A tyrosine on the last helix of transcription elongation factor 1 homolog, from Hexapoda, presented its ring in the middle of an acidic site formed by that helix and a neighbouring loop. A helical minibinder of 79 residues was modelled against this site. All structures and effects were computed from models of the interface, and none was measured by experiment.

Target sequence: MGRRCAKRKLVPKRKVVVPLDEVFNCPFCNHEKSCYIKMDKGRSIAKTRCEVCLEAFQTRIHLLSAPLDVYNDWIDACESVN

Starting binder: SMIDELIAKLEEAAEKGEYNQAASYLLIAHLRWIRANYSSKSARRAIRRRHRRRMRRAARLIRKDAETAIEILKEILNQ

The two are predicted to dock like this:
Amino acid sequence: MGRRCAKRKLVPKRKVVVPLDEVFNCPFCNHEKSCYIKMDKGRSIAKTRCEVCLEAFQTRIHLLSAPLDVYNDWIDACESVN
Amino acid sequence: SMIDELIAKLEEAAEKGEYNQAASYLLIAHLRWIRANYSSKSARRAIRRRHRRRMRRAARLIRKDAETAIEILKEILNQ
Repeated sequence: MGRRCAKRKLVPKRKVVVPLDEVFNCPFCNHEKSCYIKMDKGRSIAKTRCEVCLEAFQTRIHLLSAPLDVYNDWIDACESVN
Repeated sequence: SMIDELIAKLEEAAEKGEYNQAASYLLIAHLRWIRANYSSKSARRAIRRRHRRRMRRAARLIRKDAETAIEILKEILNQ
């Protein structure tokens, strides 16, 4: 099989596809679009982390929880943002 | 002002349909205002708790009516 030069990995690697609706600013370092809230409704847990300052938060959620609810809970729980 | 800049970014994000981004700007503007107006940690916590319900409502409202959400923020900051 004349395998011409196989396709190359010339495309830049984009590993993470994050919907813009699920991205927030970090309330600690204020870096824009740095916080993604991962909702695991099967386990009833949400996790978030700032990609810049690495501050993290985990909280319990229910089926109707929205990412904004988790963000608000993060702000309420963290004394240092205040 | 810094708060005016955050409101402008909120409006821009809402126009793009980036509602969680817009909510970030709204909530951060409130936190910045608290920092600017209250020097003690206990006073900042008390004011944050006093405004908590209205600020959460405003953040949720952005998707449907960002202008009203901004008005709620401005009313809170004028108190």

The binder's second helix lay across that tyrosine, Tyr71, and the target's loop around Asn25, while its third helix ran along the target's helix. Each step mutated the best design so far, called the incumbent, and was judged against it.

## Step 1: positions 20, 25 and 28

The binder received leucine in place of Asn20, histidine in place of Tyr25 and leucine in place of Ile28. Asn20 had touched the target's Asp21 and Phe24, Tyr25 its Asn25 and Glu32, and Ile28 had only grazed the surface. With these mutations, the binder was predicted to bind less avidly. Leu20 spread onto the target's Glu22 and Leu68, His25 hydrogen-bonded to its Asn25 but left Glu32, and Leu28 met its Pro27. No single mutation could be blamed.

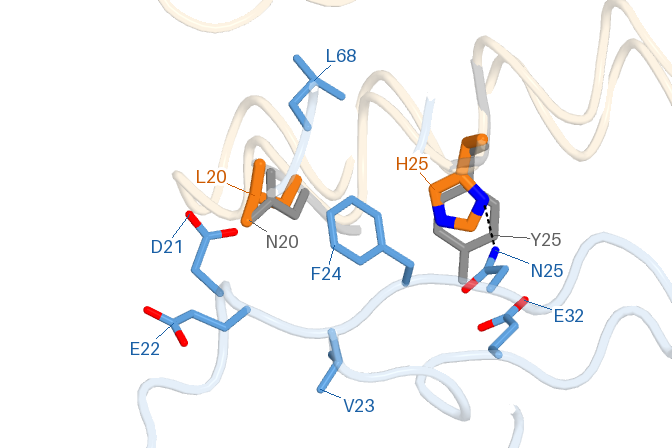
Leucine in place of Asn20 and histidine in place of Tyr25 near the target's Asp21, Phe24 and Asn25, with old side chains gray, new ones orange and target residues blue. In every panel, a dashed line is a polar contact in that particular model; the description keeps to bonds found in a majority of the models.

## Step 2: positions 27, 56 and 60

Next came tyrosine in place of both Leu27 and Arg56, and phenylalanine in place of Arg60. Leu27 had rested on the target's Tyr71 and Ile75, Arg56 had formed salt bridges with its Asp73 and Asp76, and Arg60 had brushed its Leu68. On introducing the rings, what we saw in the model was looser binding. Tyr27 hydrogen-bonded to the target's Asn72, Tyr56 to its Asp69, and Phe60 leaned on its Leu68. These gains perhaps could not repay the loss of charge pairing on so acidic a helix.

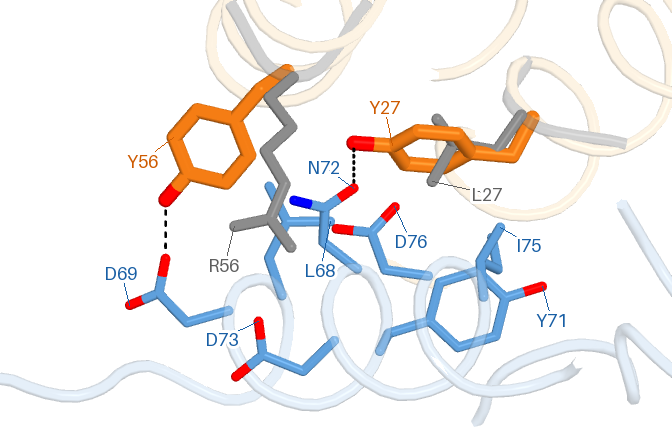
Tyrosine in place of Arg56 and Leu27, beside the target's Tyr71, Asn72, Asp73 and Asp76.

## Step 3: position 60

Lysine in place of Arg60 altered a third-helix residue that just reached the target's Leu68. The computed verdict was that it was inconsequential. Lys60 lay against Leu68 and paired with the target's Asp69, but an exposed salt bridge competes with water and may have added little. The starting design remained the incumbent.

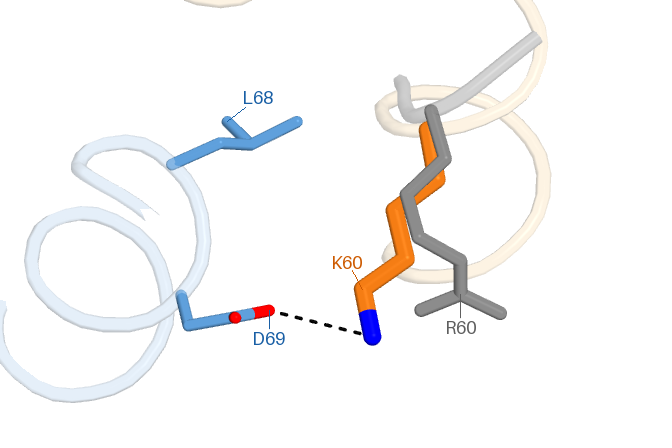
Lysine in place of Arg60, with the target's Leu68 and Asp69.

## Step 4: positions 27, 52 and 59

This step put alanine in place of Leu27, tyrosine in place of Arg52 and methionine in place of Ala59. The old residues had met the target's Tyr71 and Ile75, its Asp76, and its Leu68, respectively. The variant behaved in the model as a severely compromised binder. Ala27 no longer reached Tyr71, Tyr52 lost the salt bridge to Asp76, and Met59 moved to the target's Asn72. Losing nonpolar cover and a charge pair together was a plausible cause.

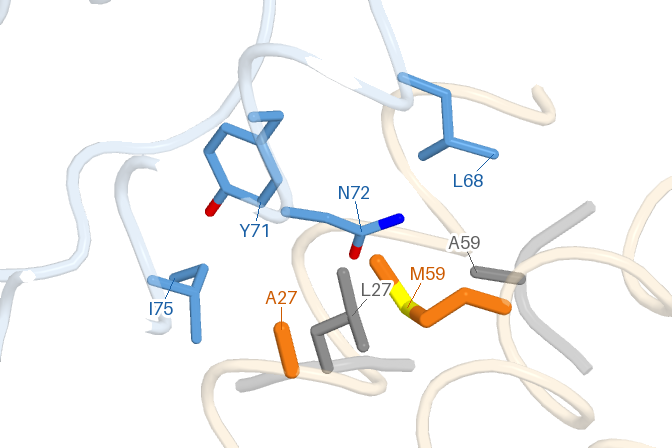
Alanine in place of Leu27 and methionine in place of Ala59, facing the target's Leu68, Tyr71, Asn72 and Ile75.

## Step 5: positions 9, 24 and 35

The mutations were glutamate in place of Lys9, arginine in place of Ser24 and histidine in place of Arg35. Lys9 had paired with the target's Glu32, Ser24 had nestled against its Asn25 and Tyr71, and Arg35 had hydrogen-bonded to its backbone at Ser80 and Asn82. The predicted affinity trailed the incumbent's by a wide margin. No reliable binding arrangement emerged, so repulsion between Glu9 and Glu32 and crowding by Arg24 remained conjectures.

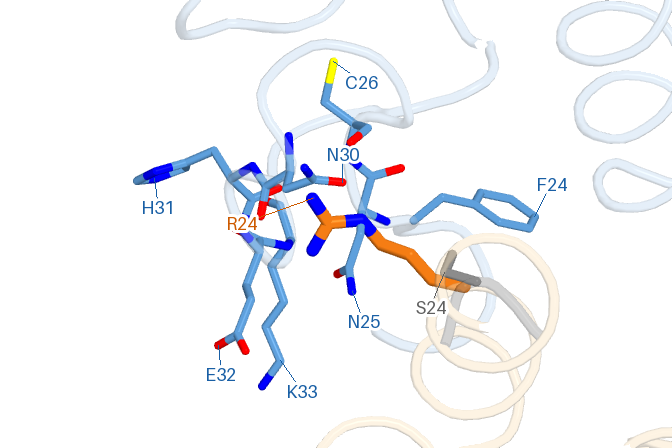
Arginine in place of Ser24, laid onto the earlier design's pose near the target's Phe24, Asn25 and Cys26.

## Step 6: position 25

Glycine in place of Tyr25 removed a second-helix ring that had lain on the target's Asn25 and hydrogen-bonded to its Glu32. Set against the incumbent, the variant was predicted to be an equivalent binder, and it was not kept. Gly25 scarcely reached the target, but the binder's Gln21 gained a backbone hydrogen bond with the target's Val23, and Ile28 settled on its Asn25. The ring appeared dispensable, perhaps because its neighbours compensated.

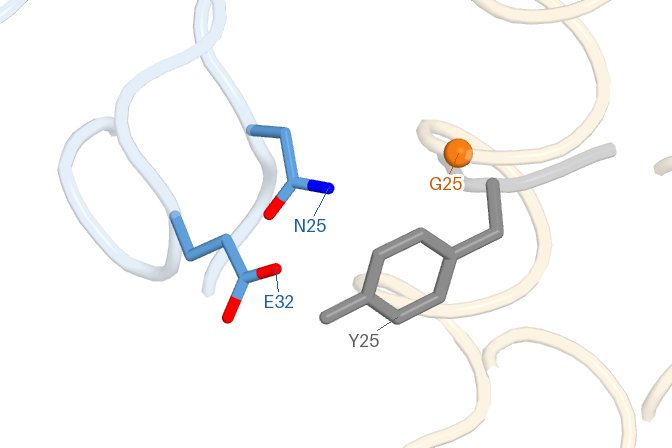
Glycine in place of Tyr25, with the target's Asn25 and Glu32.

## Step 7: position 24

Phenylalanine in place of Ser24 changed only the second-helix residue that sat by the target's Tyr71 and hydrogen-bonded to the backbone of its Asn25. With this mutation, the binder was expected to bind far less avidly. The complex could not be modelled with confidence. Serine probably fitted a gap too narrow for a ring, which also had no hydroxyl to offer the backbone.

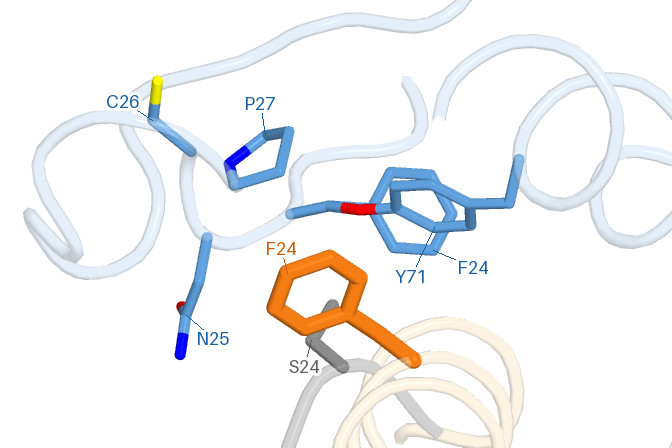
Phenylalanine in place of Ser24, among the target's Phe24, Asn25, Pro27 and Tyr71.

## Step 8: position 48

Serine in place of Arg48 shortened a third-helix residue that had only skimmed the target's Asp76 and Glu79. When we introduced it, the model showed tighter binding. Ser48 fitted against Glu79, the binder's Leu31 shifted from the target's Ile75 to Glu79, and Lys41 reached its Val81 and Asn82. Removing a long, poorly engaged side chain may have let the end of the target's helix sit closer. This variant became the incumbent.

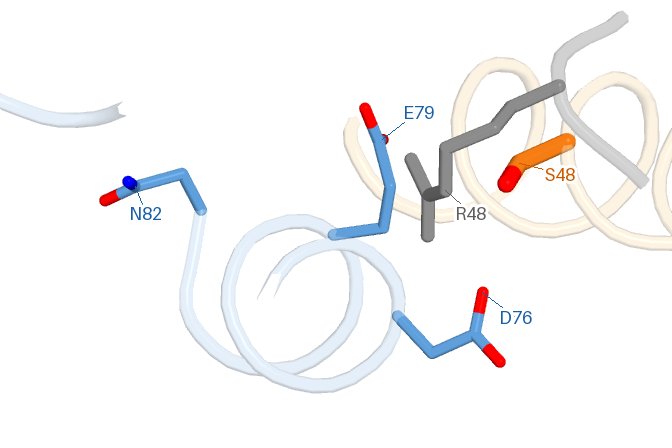
Serine in place of Arg48, with the target's Asp76, Glu79 and Asn82.

## Step 9: position 67

Lysine in place of Glu67 reversed a charge on the binder's fourth helix, where there was no lasting contact with the target. The calculation judged it inconsequential, and the incumbent stood. Lys67 also stayed clear, probably too distant to profit from the acidic site.

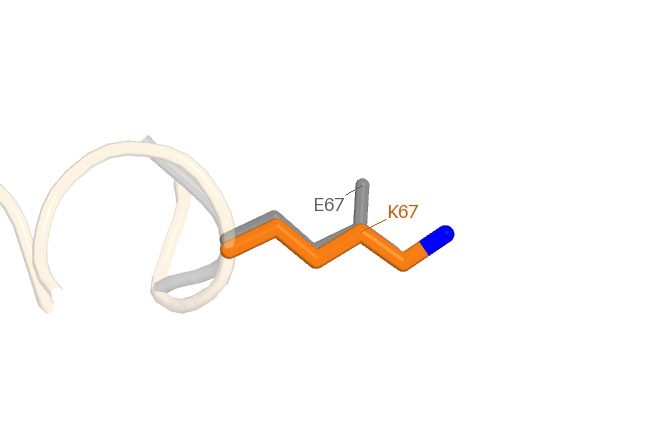
Lysine in place of Glu67, with no target residue near enough to draw.

## Step 10: position 38

Phenylalanine in place of Tyr38 removed a hydroxyl from a binder loop residue that had no persistent target partner. In the model, the variant behaved as the incumbent's equal and was set aside. Phe38 found no partner either, so the hydroxyl seemed irrelevant to the interface.

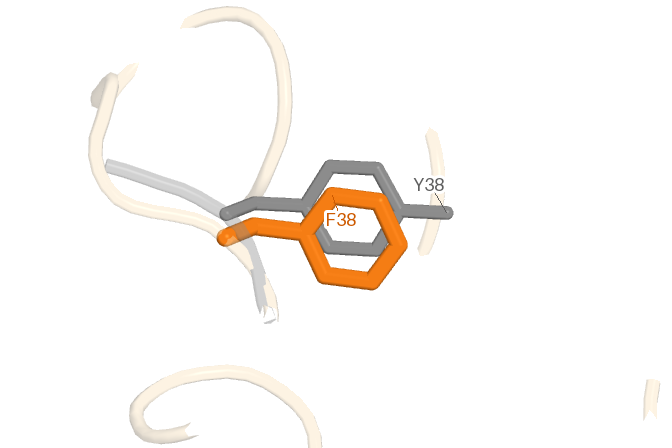
Phenylalanine in place of Tyr38, with no target residue close enough to show.

## Step 11: position 21

Tryptophan in place of Gln21 enlarged a second-helix residue that had touched the target's Lys33 and hydrogen-bonded to the backbone of its Val23. The computed affinity fell far below the incumbent's. Trp21 covered the target's Phe24, Asn25, Glu32 and Lys33 and hydrogen-bonded to Asn25, but the Val23 bond vanished, as did the distant one from the binder's Lys41 to the target's Val81. The bulky indole may have disturbed the seating of the whole binder.

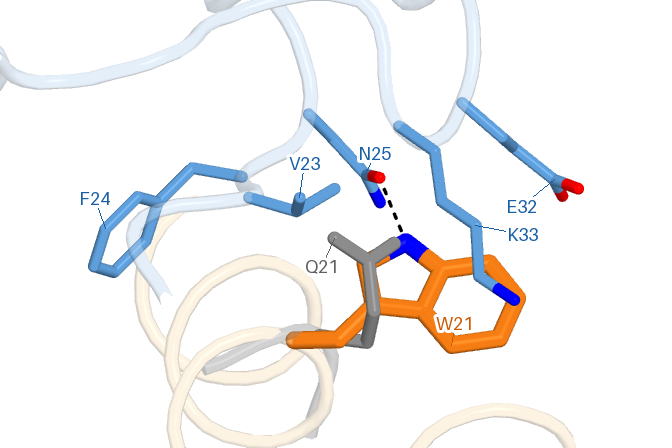
Tryptophan in place of Gln21, beside the target's Val23, Phe24, Asn25, Glu32 and Lys33.

## Step 12: position 34

Leucine in place of Ile34 reshaped a second-helix residue in glancing contact with the target's Glu79. Set against the incumbent, this was a binder of equivalent predicted strength, and it was not adopted. Leu34 was just as marginal, which probably explained why the branching mattered little.

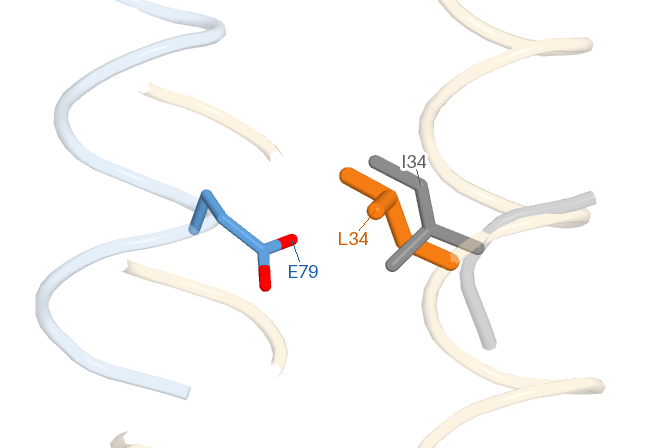
Leucine in place of Ile34, near the target's Glu79.

## Step 13: position 20

Tyrosine in place of Asn20 altered a second-helix residue that had rested on the target's Phe24 and hydrogen-bonded to the backbone of its Asp21. With tyrosine, the binder was expected to bind much as before, so Asn20 stayed. The ring gave up the hydrogen bond but extended to the target's Glu22 and Pro67, possibly an even trade.

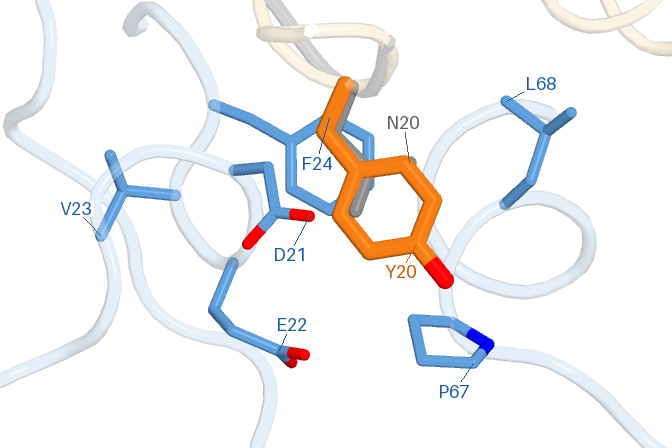
Tyrosine in place of Asn20, with the target's Asp21, Glu22, Phe24 and Pro67.

## Step 14: positions 20, 21 and 24

The binder received glutamine in place of Asn20, arginine in place of Gln21 and leucine in place of Ser24. These had hydrogen-bonded to the target's backbone at Asp21, Val23 and Asn25, respectively. Introducing them gave much looser binding in the prediction. No trustworthy arrangement was found. The causes could not be separated, although every larger residue tried at position 24 had now accompanied the same failure.

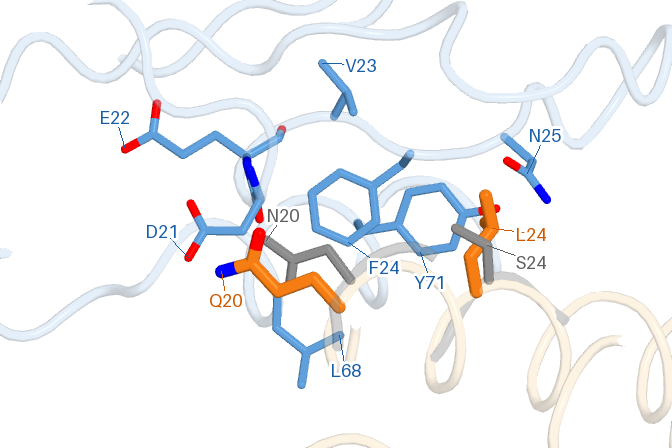
Glutamine in place of Asn20 and leucine in place of Ser24, laid onto the earlier design's pose by the target's Asp21, Asn25 and Tyr71.

## Step 15: positions 10, 25 and 45

This step combined alanine in place of Leu10, histidine in place of Tyr25 and isoleucine in place of Arg45. Leu10 had lain away from the target, Tyr25 had hydrogen-bonded to its Glu32, and Arg45 had brushed its Ser80. The computed verdict was beneficial. Ala10 stayed clear, His25 hydrogen-bonded to the target's Asn25 while touching Glu32, and Ile45 settled on Ser80. Closer fit at either end of the site may have helped, but no mutation earned individual credit, and His25 had also featured in the unfavorable first step. All three entered the incumbent.

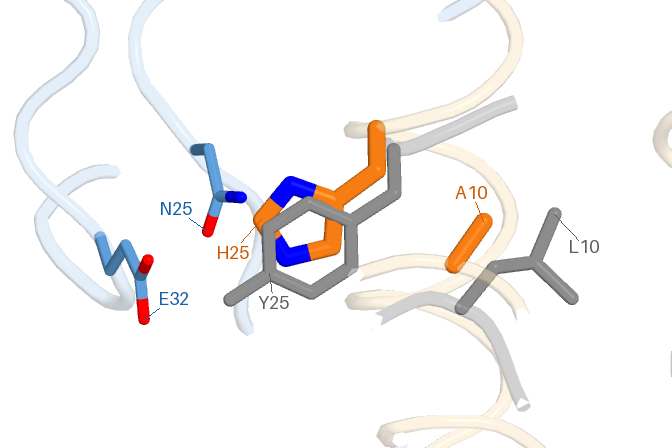
Histidine in place of Tyr25 and alanine in place of Leu10, with the target's Asn25 and Glu32.

## Step 16: positions 32, 41 and 44

The mutations were alanine in place of both Arg32 and Arg44, and leucine in place of Lys41. Arg32 had grazed the target's loop around Phe28 and Arg44 its Glu79 and Asn82, while Lys41 had touched its Val81 and hydrogen-bonded to the backbone of its Ser80. The variant behaved in the model as a badly compromised binder and was discarded. Neither alanine held a contact, Leu41 only skimmed Asn82, and the binder's Ile45 left Ser80. The lost hydrogen bond and the reduced positive charge could both have contributed.

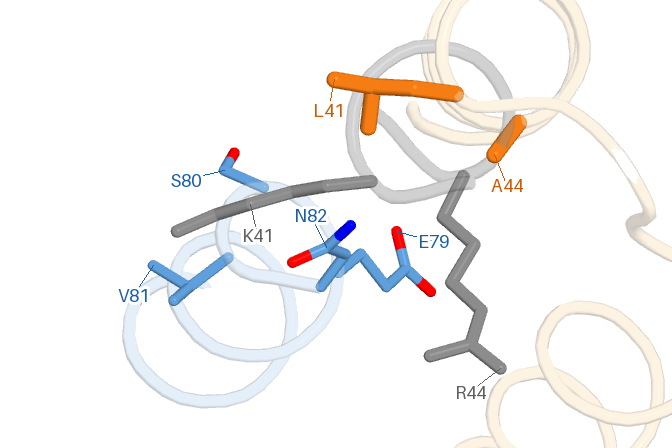
Leucine in place of Lys41 and alanine in place of Arg44, near the target's Glu79, Ser80, Val81 and Asn82.

## The resulting design

The best design came from step 15 and differed from the start by Ala10, His25, Ile45 and Ser48. It was predicted to bind better than the starting design, with a confidently modelled interface.

Final binder: SMIDELIAKAEEAAEKGEYNQAASHLLIAHLRWIRANYSSKSARIAISRRHRRRMRRAARLIRKDAETAIEILKEILNQ

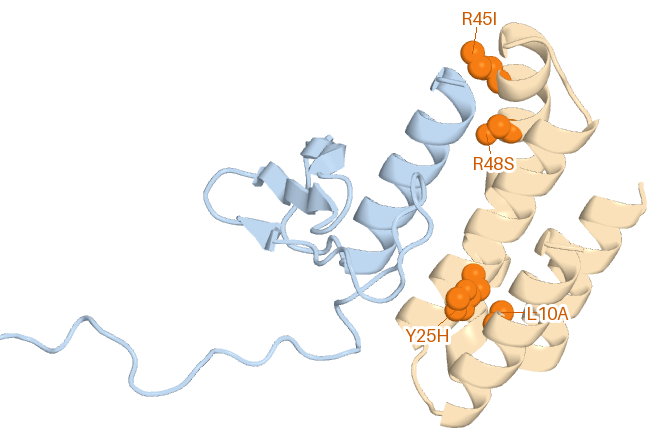
The whole final complex, with the target pale blue, the binder pale orange and the side chains that differ from the start as orange spheres.

Along the target's loop, the predictions favored modest polar side chains able to hydrogen-bond to the backbone, above all Ser24 and Gln21. Bulk at either position was the clearest thing to avoid, whereas positions 20 and 25 were more tolerant.

Along the target's helix, they favored nonpolar Leu27 against Tyr71 and Ile75, Arg52 and Arg56 against Asp73 and Asp76, and Lys41 at the helix end, although these preferences rested on combined mutations. Position 48 did better with serine than arginine beside the target's Glu79, and Ile45 on its Ser80 belonged to a favorable combination. Overall, the models favored keeping positive charge where it had a partner and fitting side chains to the available space, rather than adding large rings for extra contact.